# Designing a minibinder against a Se/S carrier protein-like domain

The target is a putative Se/S carrier protein-like domain-containing protein from Oscillospiraceae, and the binder is a 79-residue minibinder.

Target: MSGQYIIVSSITYAYKGKEILERKGIRASVERAPTEISECGCHYAIRIGNASLDRAIRILDHAHIKIISVGGGNYGIS

Starting binder: DLRIVKIERDRMRDDDEEEFLVYIVAFEDDEEGLYLLILVRPPPGDDIQEYTFFNENNEEVTLSESEIDRYIEAIEEAL

Folding the sequences together gives this model.
């Protein structure tokens, strides 16, 4: 499903972010960031679907998970 | 004492379609709860490449080498 995403630099923090978000009631999944989003191909995307991006960012920031970038909606217009 | 409470497994592919196995392990320790994320390389190696420990407040913790070795050994025995 296309949707909102949060890019992080580590597979470890990607899965940690997923776990944290799910504890807060936000369904999430991890996949490798597409090359269109990650220039080096070394980043990971936490997909949160239609959940509030602002809330997800706050939750991850509180947990000290470094966010590289965020996106969604615009690239998901097909 | 160290108790494994949960093991969650997932698969990831990188840009070259090389597959990684990822383990998310929840531990219960007498002092605090920890989560361990283990990255397992696809063939030919099956070595743990990366791990990070978090406490029950979801804060990253630094463990001694001996504690890390104990946790890794326990996880490998449970797999």
């Amino acid at each position: 499903m296309s949707g909102q995403y949060i890019i992080v630099s580590s597979i470890t923090y990607a899965y940690k972010g997923k776990e944290i978000l799910e504890r807060k009631g936000i369904r999430a999944s991890v996949e490798r960031a597409p090359t269109e989003i990650s220039e080096c191909g070394c980043h990971y995307a936490i997909r949160i679907g239609n959940a509030s991006l602002d809330r997800a960012i706050r939750i991850l920031d509180h947990a000290h998970i470094k966010i590289i970038s965020v996106g969604g909606g615009n690239y998901g217009i097909s | 004492d160290l108790r494994i409470v949960k093991i969650e497994r997932d698969r990831m592919r990188d840009d070259d379609e090389e597959e990684f196995l990822v383990y998310i392990v929840a531990f219960e320790d007498d002092e605090e709860g920890l989560y361990l994320l283990i990255l397992v390389r696809p063939p030919p190696g099956d070595d743990i490449q990366e791990y990070t420990f978090f406490n029950e407040n979801n804060e990253e913790v630094t463990l001694s080498e001996s504690e890390i070795d104990r946790y890794i050994e326990a996880i490998e025995e449970a797999l």

## The site

Everything below, the structures and the binding calls alike, was computed; nothing was measured.

The binder sits over a target helix that carries I11, T12, Y13, Y15, K16, E19, I20 and R23. Beside it lie the target strand residues V30, E31, R32 and Y44, with C42 in a loop and A63 on another helical stretch. The surface is therefore mixed: tyrosines and aliphatic side chains to pack against, with lysines, arginines and acids among them.

In the starting model, the binder's strand 1 supplied K6, paired with the target's E19, E8, paired with K18, and D10, hydrogen-bonded to Y15. M12 filled a pocket formed by I11, Y15, V30, E31 and Y44. V22 and I24 on strand 2 lay against Y15. Strand 4 and the loop after it covered T12, Y13 and K16.

Each round changed the template, meaning the best design so far, and was compared with it.

## Strand 4: positions 50, 52 and 54

Round 1 was T52L. T52 sits on strand 4, where its small side chain lay against the target's T12. With T52L applied, binding to the target was presumably maintained, so the template stayed as it was. In the model, L52 rested on the target's Y13 instead of T12, and the binder's I24 picked up E19. In exchange, F54 let go of Y13 and N58 lost its contacts with K16. The larger greasy surface may have been offset by those losses.

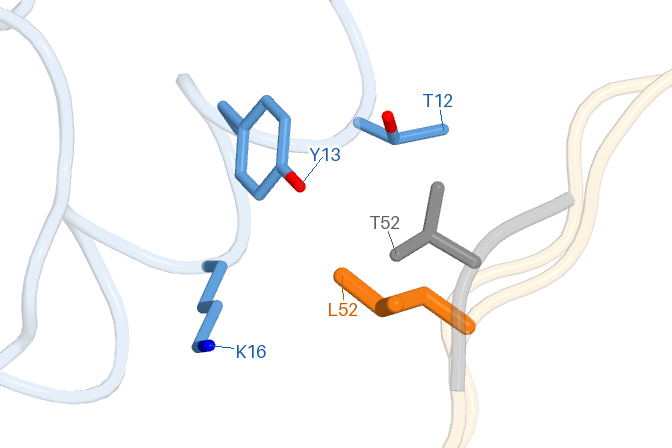
Close-up of T52L with the old side chain in gray, the new one in orange and the target's T12, Y13 and K16 in blue. In every panel, a dashed line is a polar contact in that particular model; the text goes by what most predictions agree on, which may be fewer bonds.

Round 2 was E50N, at the strand 4 position where the glutamate only brushed the target's S10, I11 and T12. Edited by E50N, the binder was predicted to bind its target more strongly, and N50 was carried into the new template. The asparagine made no steady contact with the target, so contacts alone don't explain the gain. One possibility is that a full negative charge was poorly placed beside those uncharged residues.

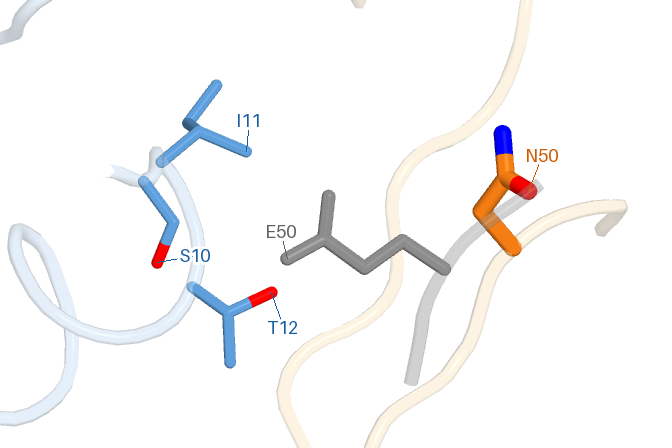
Close-up of E50N, with the target's S10, I11 and T12 drawn.

Round 3 paired N50K with F54Y. N50 had no steady target contact, while F54, also on strand 4, packed on the target's Y13 and K16. The takeaway for the pair: predicted binding deteriorated, and neither change was kept. K50 did form a salt bridge with the target's E19, and Y54 lay against Y15 and K18, but the whole binder had settled into a different pose. The new charge pair evidently didn't make up for that shift in the model. Which of the two changes caused it can't be told from this round.

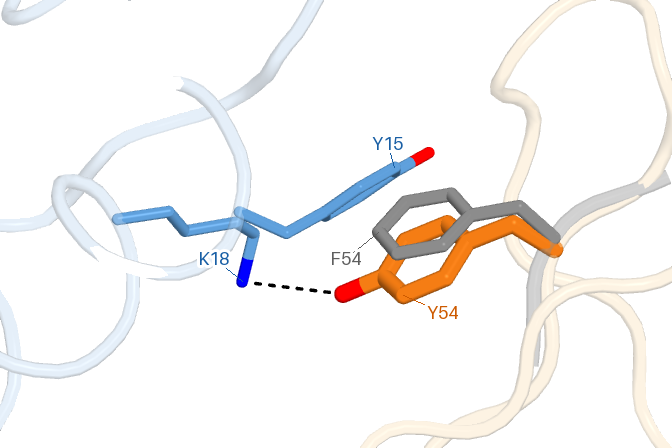
Close-up of F54Y, the old binder laid onto the new pose, with the target's Y15 and K18 drawn.

## The loop at positions 59 and 60

Round 4 was E60N. E60 lies in the loop after strand 4 and hydrogen-bonded to the target's Y13. Entry note: the E60N variant was predicted to bind the target far less tightly than the template, which was kept. The model no longer placed the binder with any confidence, so there are no new contacts to read. Asparagine is polar but uncharged, and losing the negative charge at this spot is a likely part of the trouble.

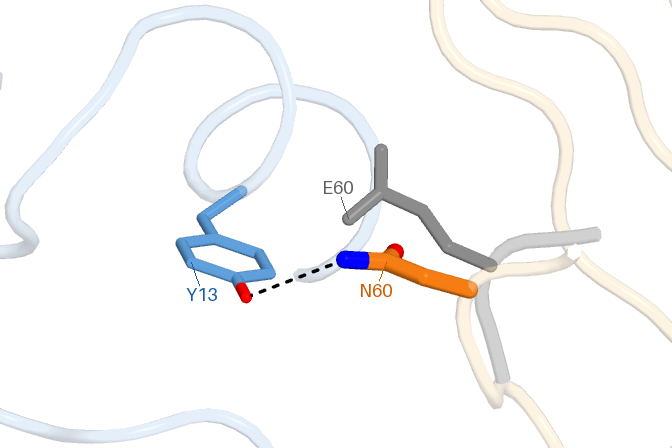
Close-up of E60N, with the target's Y13 drawn.

Round 5 was E59N, one residue earlier in the same loop, where the glutamate had no steady contact with the target. With E59N applied, binding was presumably much reduced, and E59 stayed. Again the prediction gave no placement worth trusting. Since E59 wasn't touching the target, the contacts offer no explanation; an indirect effect, perhaps on the loop itself, is only a guess.

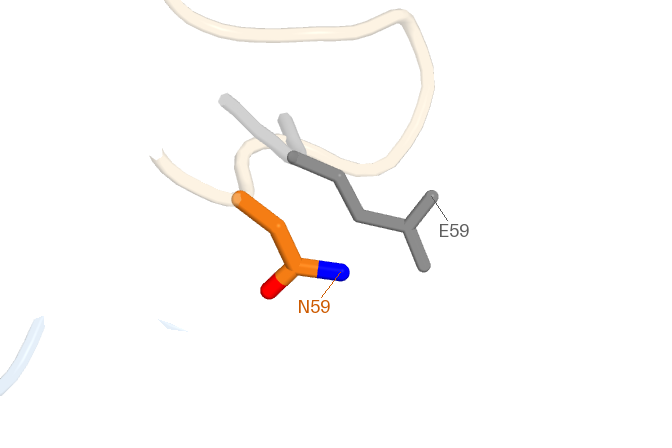
Close-up of E59N, where no target residue is close enough to be drawn.

## Strand 1 at position 10

Round 6 was D10R. D10 sits on strand 1, hydrogen-bonded to the target's Y15 and packed against it. Edited by D10R, the binder was predicted to bind the target far less strongly, so D10 was retained. No dependable binding pose came out of the model. Arginine is much longer than aspartate and carries the opposite charge, so it probably couldn't take over the compact contact with Y15.

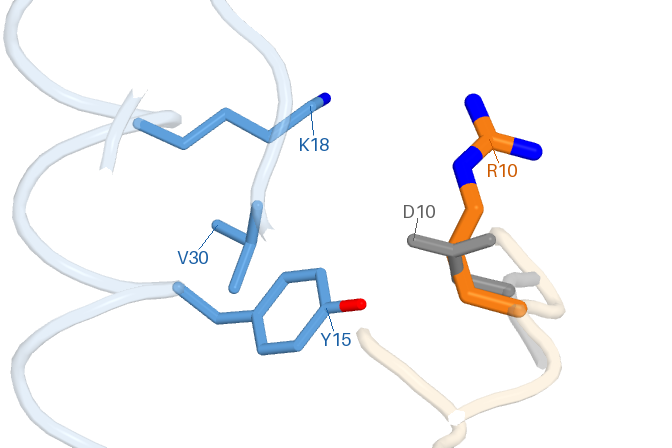
Close-up of D10R, with the target's Y15, K18 and V30 drawn.

## Strand 2 and the residues around it

Round 7 joined F20V to E60D. F20, on strand 2, had no steady target contact; E60 held its hydrogen bond to the target's Y13. The takeaway for the pair: predicted binding improved, and both changes entered the template. V20 came only marginally near I11. D60 kept the bond to Y13 and added a salt bridge with K16, which suits a negative side chain facing a lysine. Elsewhere, E17 paired with the target's R32, and the backbones of R13 and D14 hydrogen-bonded to Y44 and R32. F54 lost Y13, and N58 lost its earlier contacts with K16. The two changes weren't tested apart, so the credit stays shared.

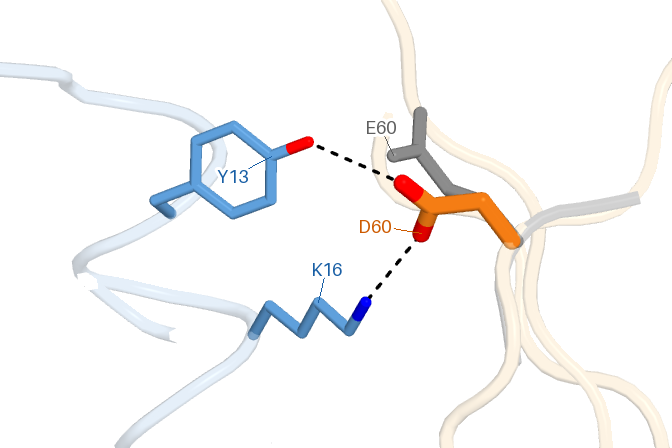
Close-up of E60D, the old binder laid onto the new pose, with the target's Y13 and K16 drawn.

Round 8 combined E17Q, V22Y and V40Y. On strand 2, E17 was paired with the target's R32 and V22 packed on Y15; V40, on strand 3, lay against I11. Entry note: this triple variant was predicted to bind the target far less tightly than the template, and none of it was kept. The binder's placement could no longer be relied on. Two tyrosines in place of smaller valines may have been too bulky, and glutamine gives up the charge that paired with R32, but the round doesn't separate these effects.

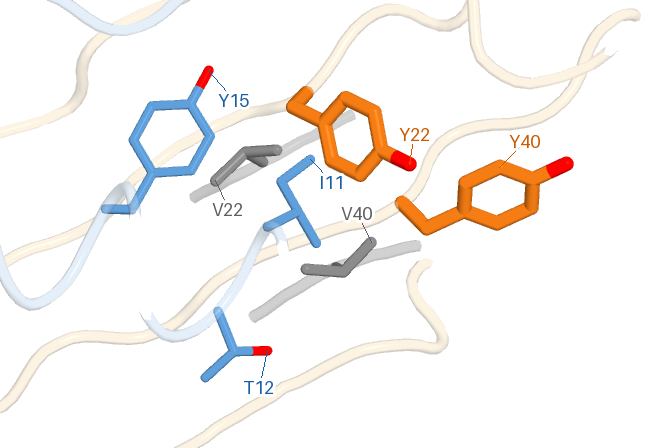
Close-up of V22Y and V40Y, with the target's I11, T12 and Y15 drawn.

## Positions 58, 8, 15 and 6

Round 9 was N58D, in the loop after strand 4. In this template N58 hydrogen-bonded to the target's K16 through its backbone, packed on I20 and A63, and hydrogen-bonded to R23. With N58D applied, binding was presumably maintained, and N58 remained in the template. D58 kept the backbone bond and the packing, and turned the R23 contact into a salt bridge, as expected of an acid beside an arginine. Against that, N50 lost its packing on T12, and the binder's E8 ended up near the target's E22, a pairing of like charges. Those costs may have cancelled the gain.

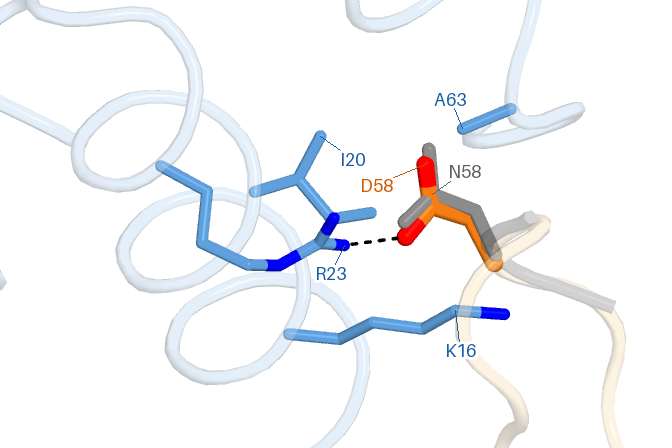
Close-up of N58D, with the target's K16, I20, R23 and A63 drawn.

Round 10 paired E8I with D15V. E8, on strand 1, formed a salt bridge with the target's K18 but also sat close to E19, which has the same charge. D15, in the loop between strands 1 and 2, was only loosely near R32, C42 and Y44. Edited this way, the binder was predicted to bind its target far less strongly, and both acids stayed. The model lost its grip on how the two proteins fit together. Both changes swapped an acid for an aliphatic side chain, and E8I gave up a salt bridge, but the blame can't be divided between them.

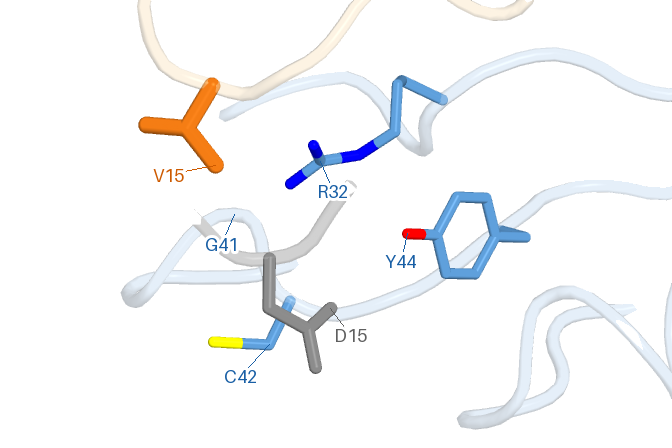
Close-up of D15V, the variant laid onto the earlier design's pose, with the target's R32, G41, C42 and Y44 drawn.

Round 11 was K6S, on strand 1, where K6 formed a salt bridge with the target's E19. The takeaway for K6S: predicted binding held steady, and the template kept its lysine. S6 had no steady contact with the target. Serine is too short and uncharged to replace the bridge, so that bridge probably contributes little to the prediction.

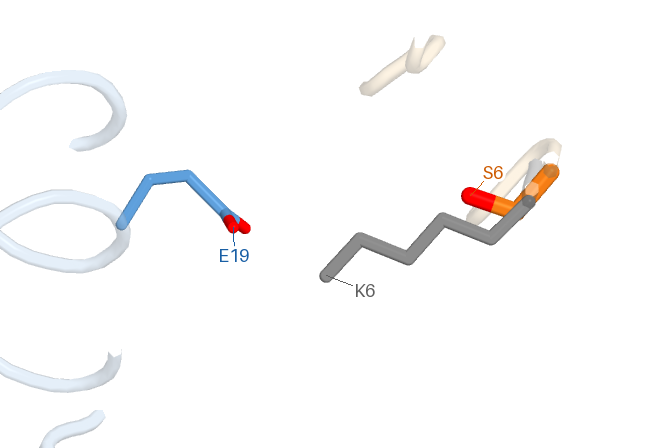
Close-up of K6S, with the target's E19 drawn.

## Position 52 and its neighbors

Round 12 was T52L once more, now on a template carrying N50, V20 and D60. T52 still packed on the target's T12. Entry note: this T52L variant was predicted to bind the target more tightly than the template, and L52 was carried forward. Here the leucine reached T12, Y13 and K16 together. The binder's D15 also formed a salt bridge with R32, and D60 packed on Y13. The broader greasy contact likely helped, and the changed surroundings may be why the same edit had earlier made no difference.

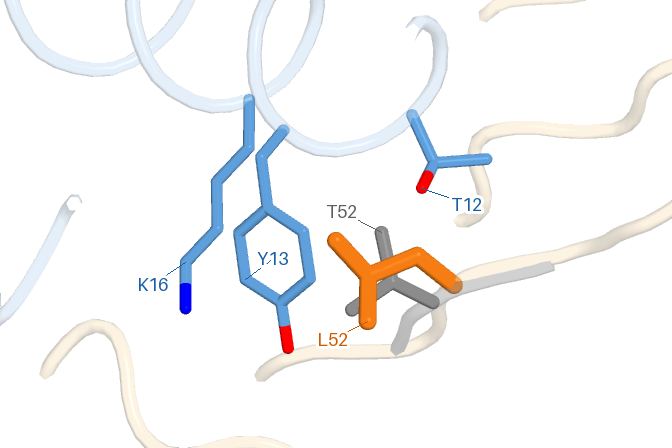
Close-up of T52L, with the target's T12, Y13 and K16 drawn.

Round 13 brought together D10R, L52V and N55L. D10 was bonded to and packed on the target's Y15, L52 covered T12, Y13 and K16, and N55, on strand 4, came only faintly near R23. With all three applied, binding was presumably much reduced, and the template was unchanged. No credible pose emerged. D10R had given the same result alone, so it is a plausible culprit, though this round can't clear the other two.

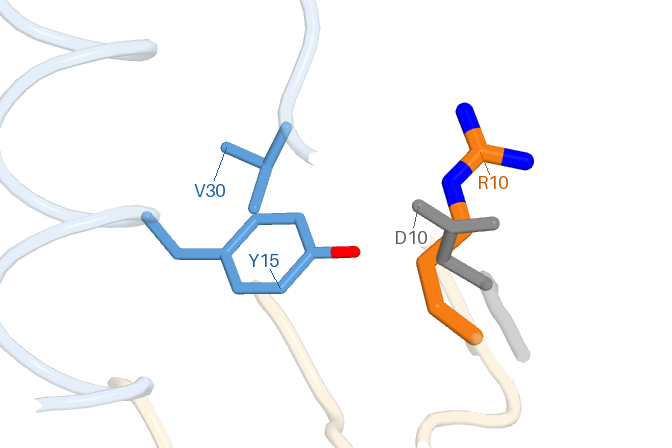
Close-up of D10R, with the target's Y15 and V30 drawn.

Round 14 combined I7L, F54Y and N58D. I7, on strand 1, had no steady target contact; F54 packed on the target's K16; N58 held K16 through its backbone, packed on I20 and A63, and hydrogen-bonded to R23. Edited by all three, the binder was predicted to bind its target more strongly, and the trio became part of the template. L7 still touched nothing steadily, and Y54 still packed on K16. D58 kept the backbone bond and I20, dropped A63, and formed a salt bridge with R23. That charge pair may have helped, but N58D alone had been neutral, so the gain belongs to the set.

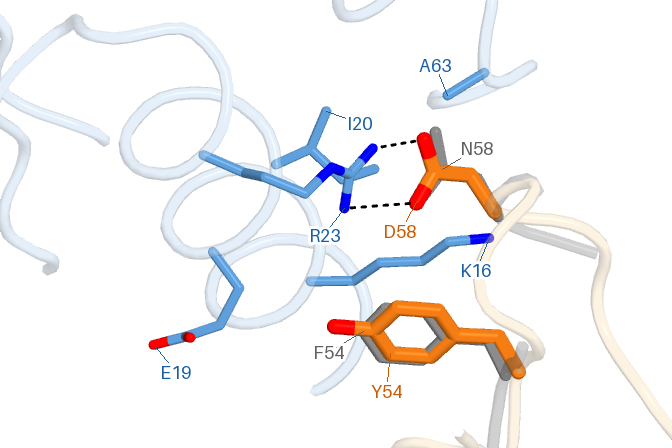
Close-up of N58D and F54Y, with the target's K16, E19, I20, R23 and A63 drawn.

## Positions 22, 60, 15 and 52

Round 15 paired V22A with D60F. V22, on strand 2, packed on the target's I11 and Y15; D60 bonded to and packed on Y13 and formed a salt bridge with K16. The takeaway for the pair: predicted binding deteriorated badly, and both original residues stayed. The binder's position became too uncertain to interpret. Phenylalanine can't form the charge pair with K16, and alanine offers less surface than valine; either loss could matter.

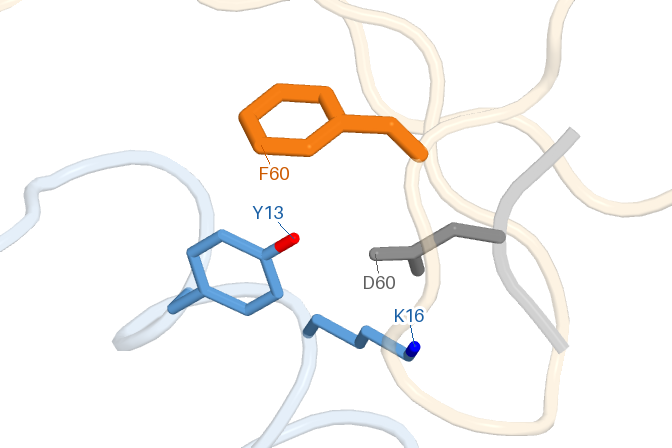
Close-up of D60F, the variant laid onto the earlier design's pose, with the target's Y13 and K16 drawn.

Round 16 was D15A. D15 had a salt bridge with the target's R32, packed on C42 and hydrogen-bonded to Y44. Entry note: the D15A variant was predicted to bind the target about as tightly as the template, which kept its aspartate. A15 retained only a backbone hydrogen bond to Y44. The lost charge pair with R32 therefore seems to carry little weight in the prediction.

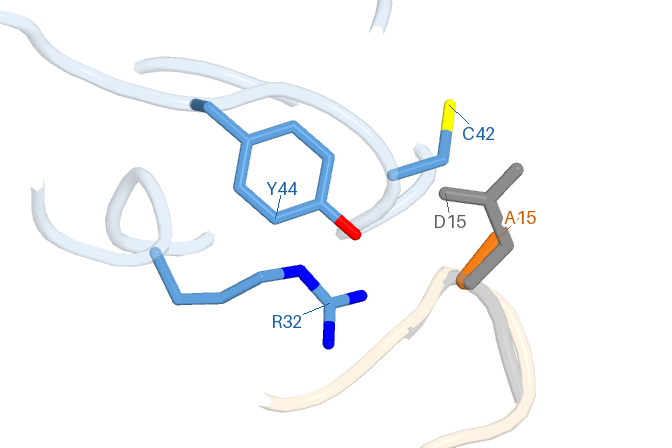
Close-up of D15A, with the target's R32, C42 and Y44 drawn.

Round 17 was L52S, at the strand 4 position where leucine packed on the target's T12, Y13 and K16. With L52S applied, binding was presumably reduced, and L52 was kept. S52 hydrogen-bonded to T12 and packed on it, but no longer reached Y13 or K16. Y54 gained Y13, while N50 lost T12 and D60 lost its packing on Y13. One small polar contact probably couldn't replace the leucine's wider coverage.

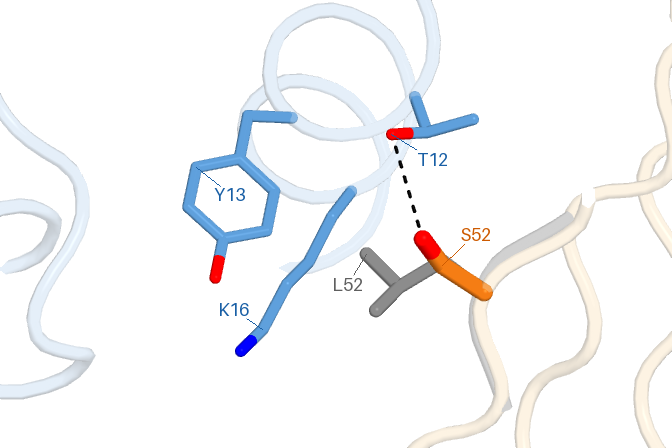
Close-up of L52S, with the target's T12, Y13 and K16 drawn.

## The finished design

The best design overall was the template set in round 14. It differs from the start by I7L, F20V, E50N, T52L, F54Y, N58D and E60D, and its predicted binding is far better than the starting design's.

Final binder: DLRIVKLERDRMRDDDEEEVLVYIVAFEDDEEGLYLLILVRPPPGDDIQNYLFYNENDEDVTLSESEIDRYIEAIEEAL

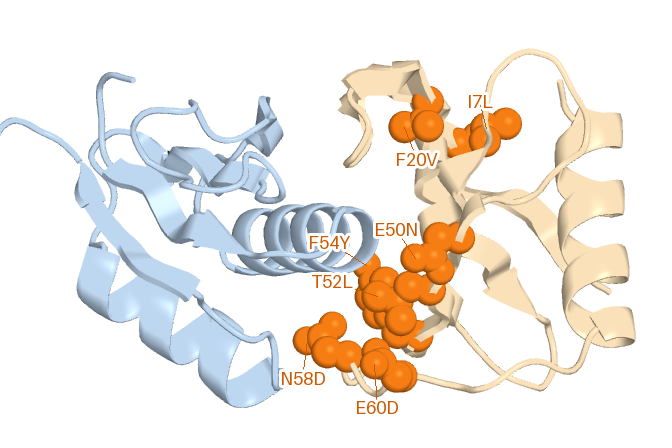
The whole final complex, with the target in pale blue, the binder in pale orange and the side chains that differ from the start as orange spheres.

## What this target wants from a binder

The predictions favor a greasy, mid-sized side chain at position 52, over the target's T12, Y13 and K16. Leucine there was level with threonine in one template and better in a later one, and serine was worse. Valine was tried only in company, so it remains open.

Position 60 calls for an acid facing Y13 and K16. Asparagine alone failed badly, and phenylalanine failed alongside V22A. Aspartate did well, though it arrived with F20V, so its edge over glutamate isn't proven. Position 10 favors a compact acid against Y15; arginine is the thing to avoid. E59 is best left alone, even though the contacts don't show why.

At position 50, neutral asparagine was preferred to glutamate, while lysine was tested only with F54Y, in a pair that fared worse. Position 58 accepts asparagine or aspartate, with aspartate able to pair with R23. Position 54 packs on K16 with either phenylalanine or tyrosine, and no round isolated the choice. Valine at 22 fits against I11 and Y15; tyrosine and alanine both appeared in failed combinations, which is a reason for caution rather than a verdict.

Not every charge pair earns its place. Removing K6's bridge to E19, or D15's to R32, left the prediction about level. The modelled interface seems to rest more on the acids at 10 and 60 and the leucine at 52 than on the number of salt bridges.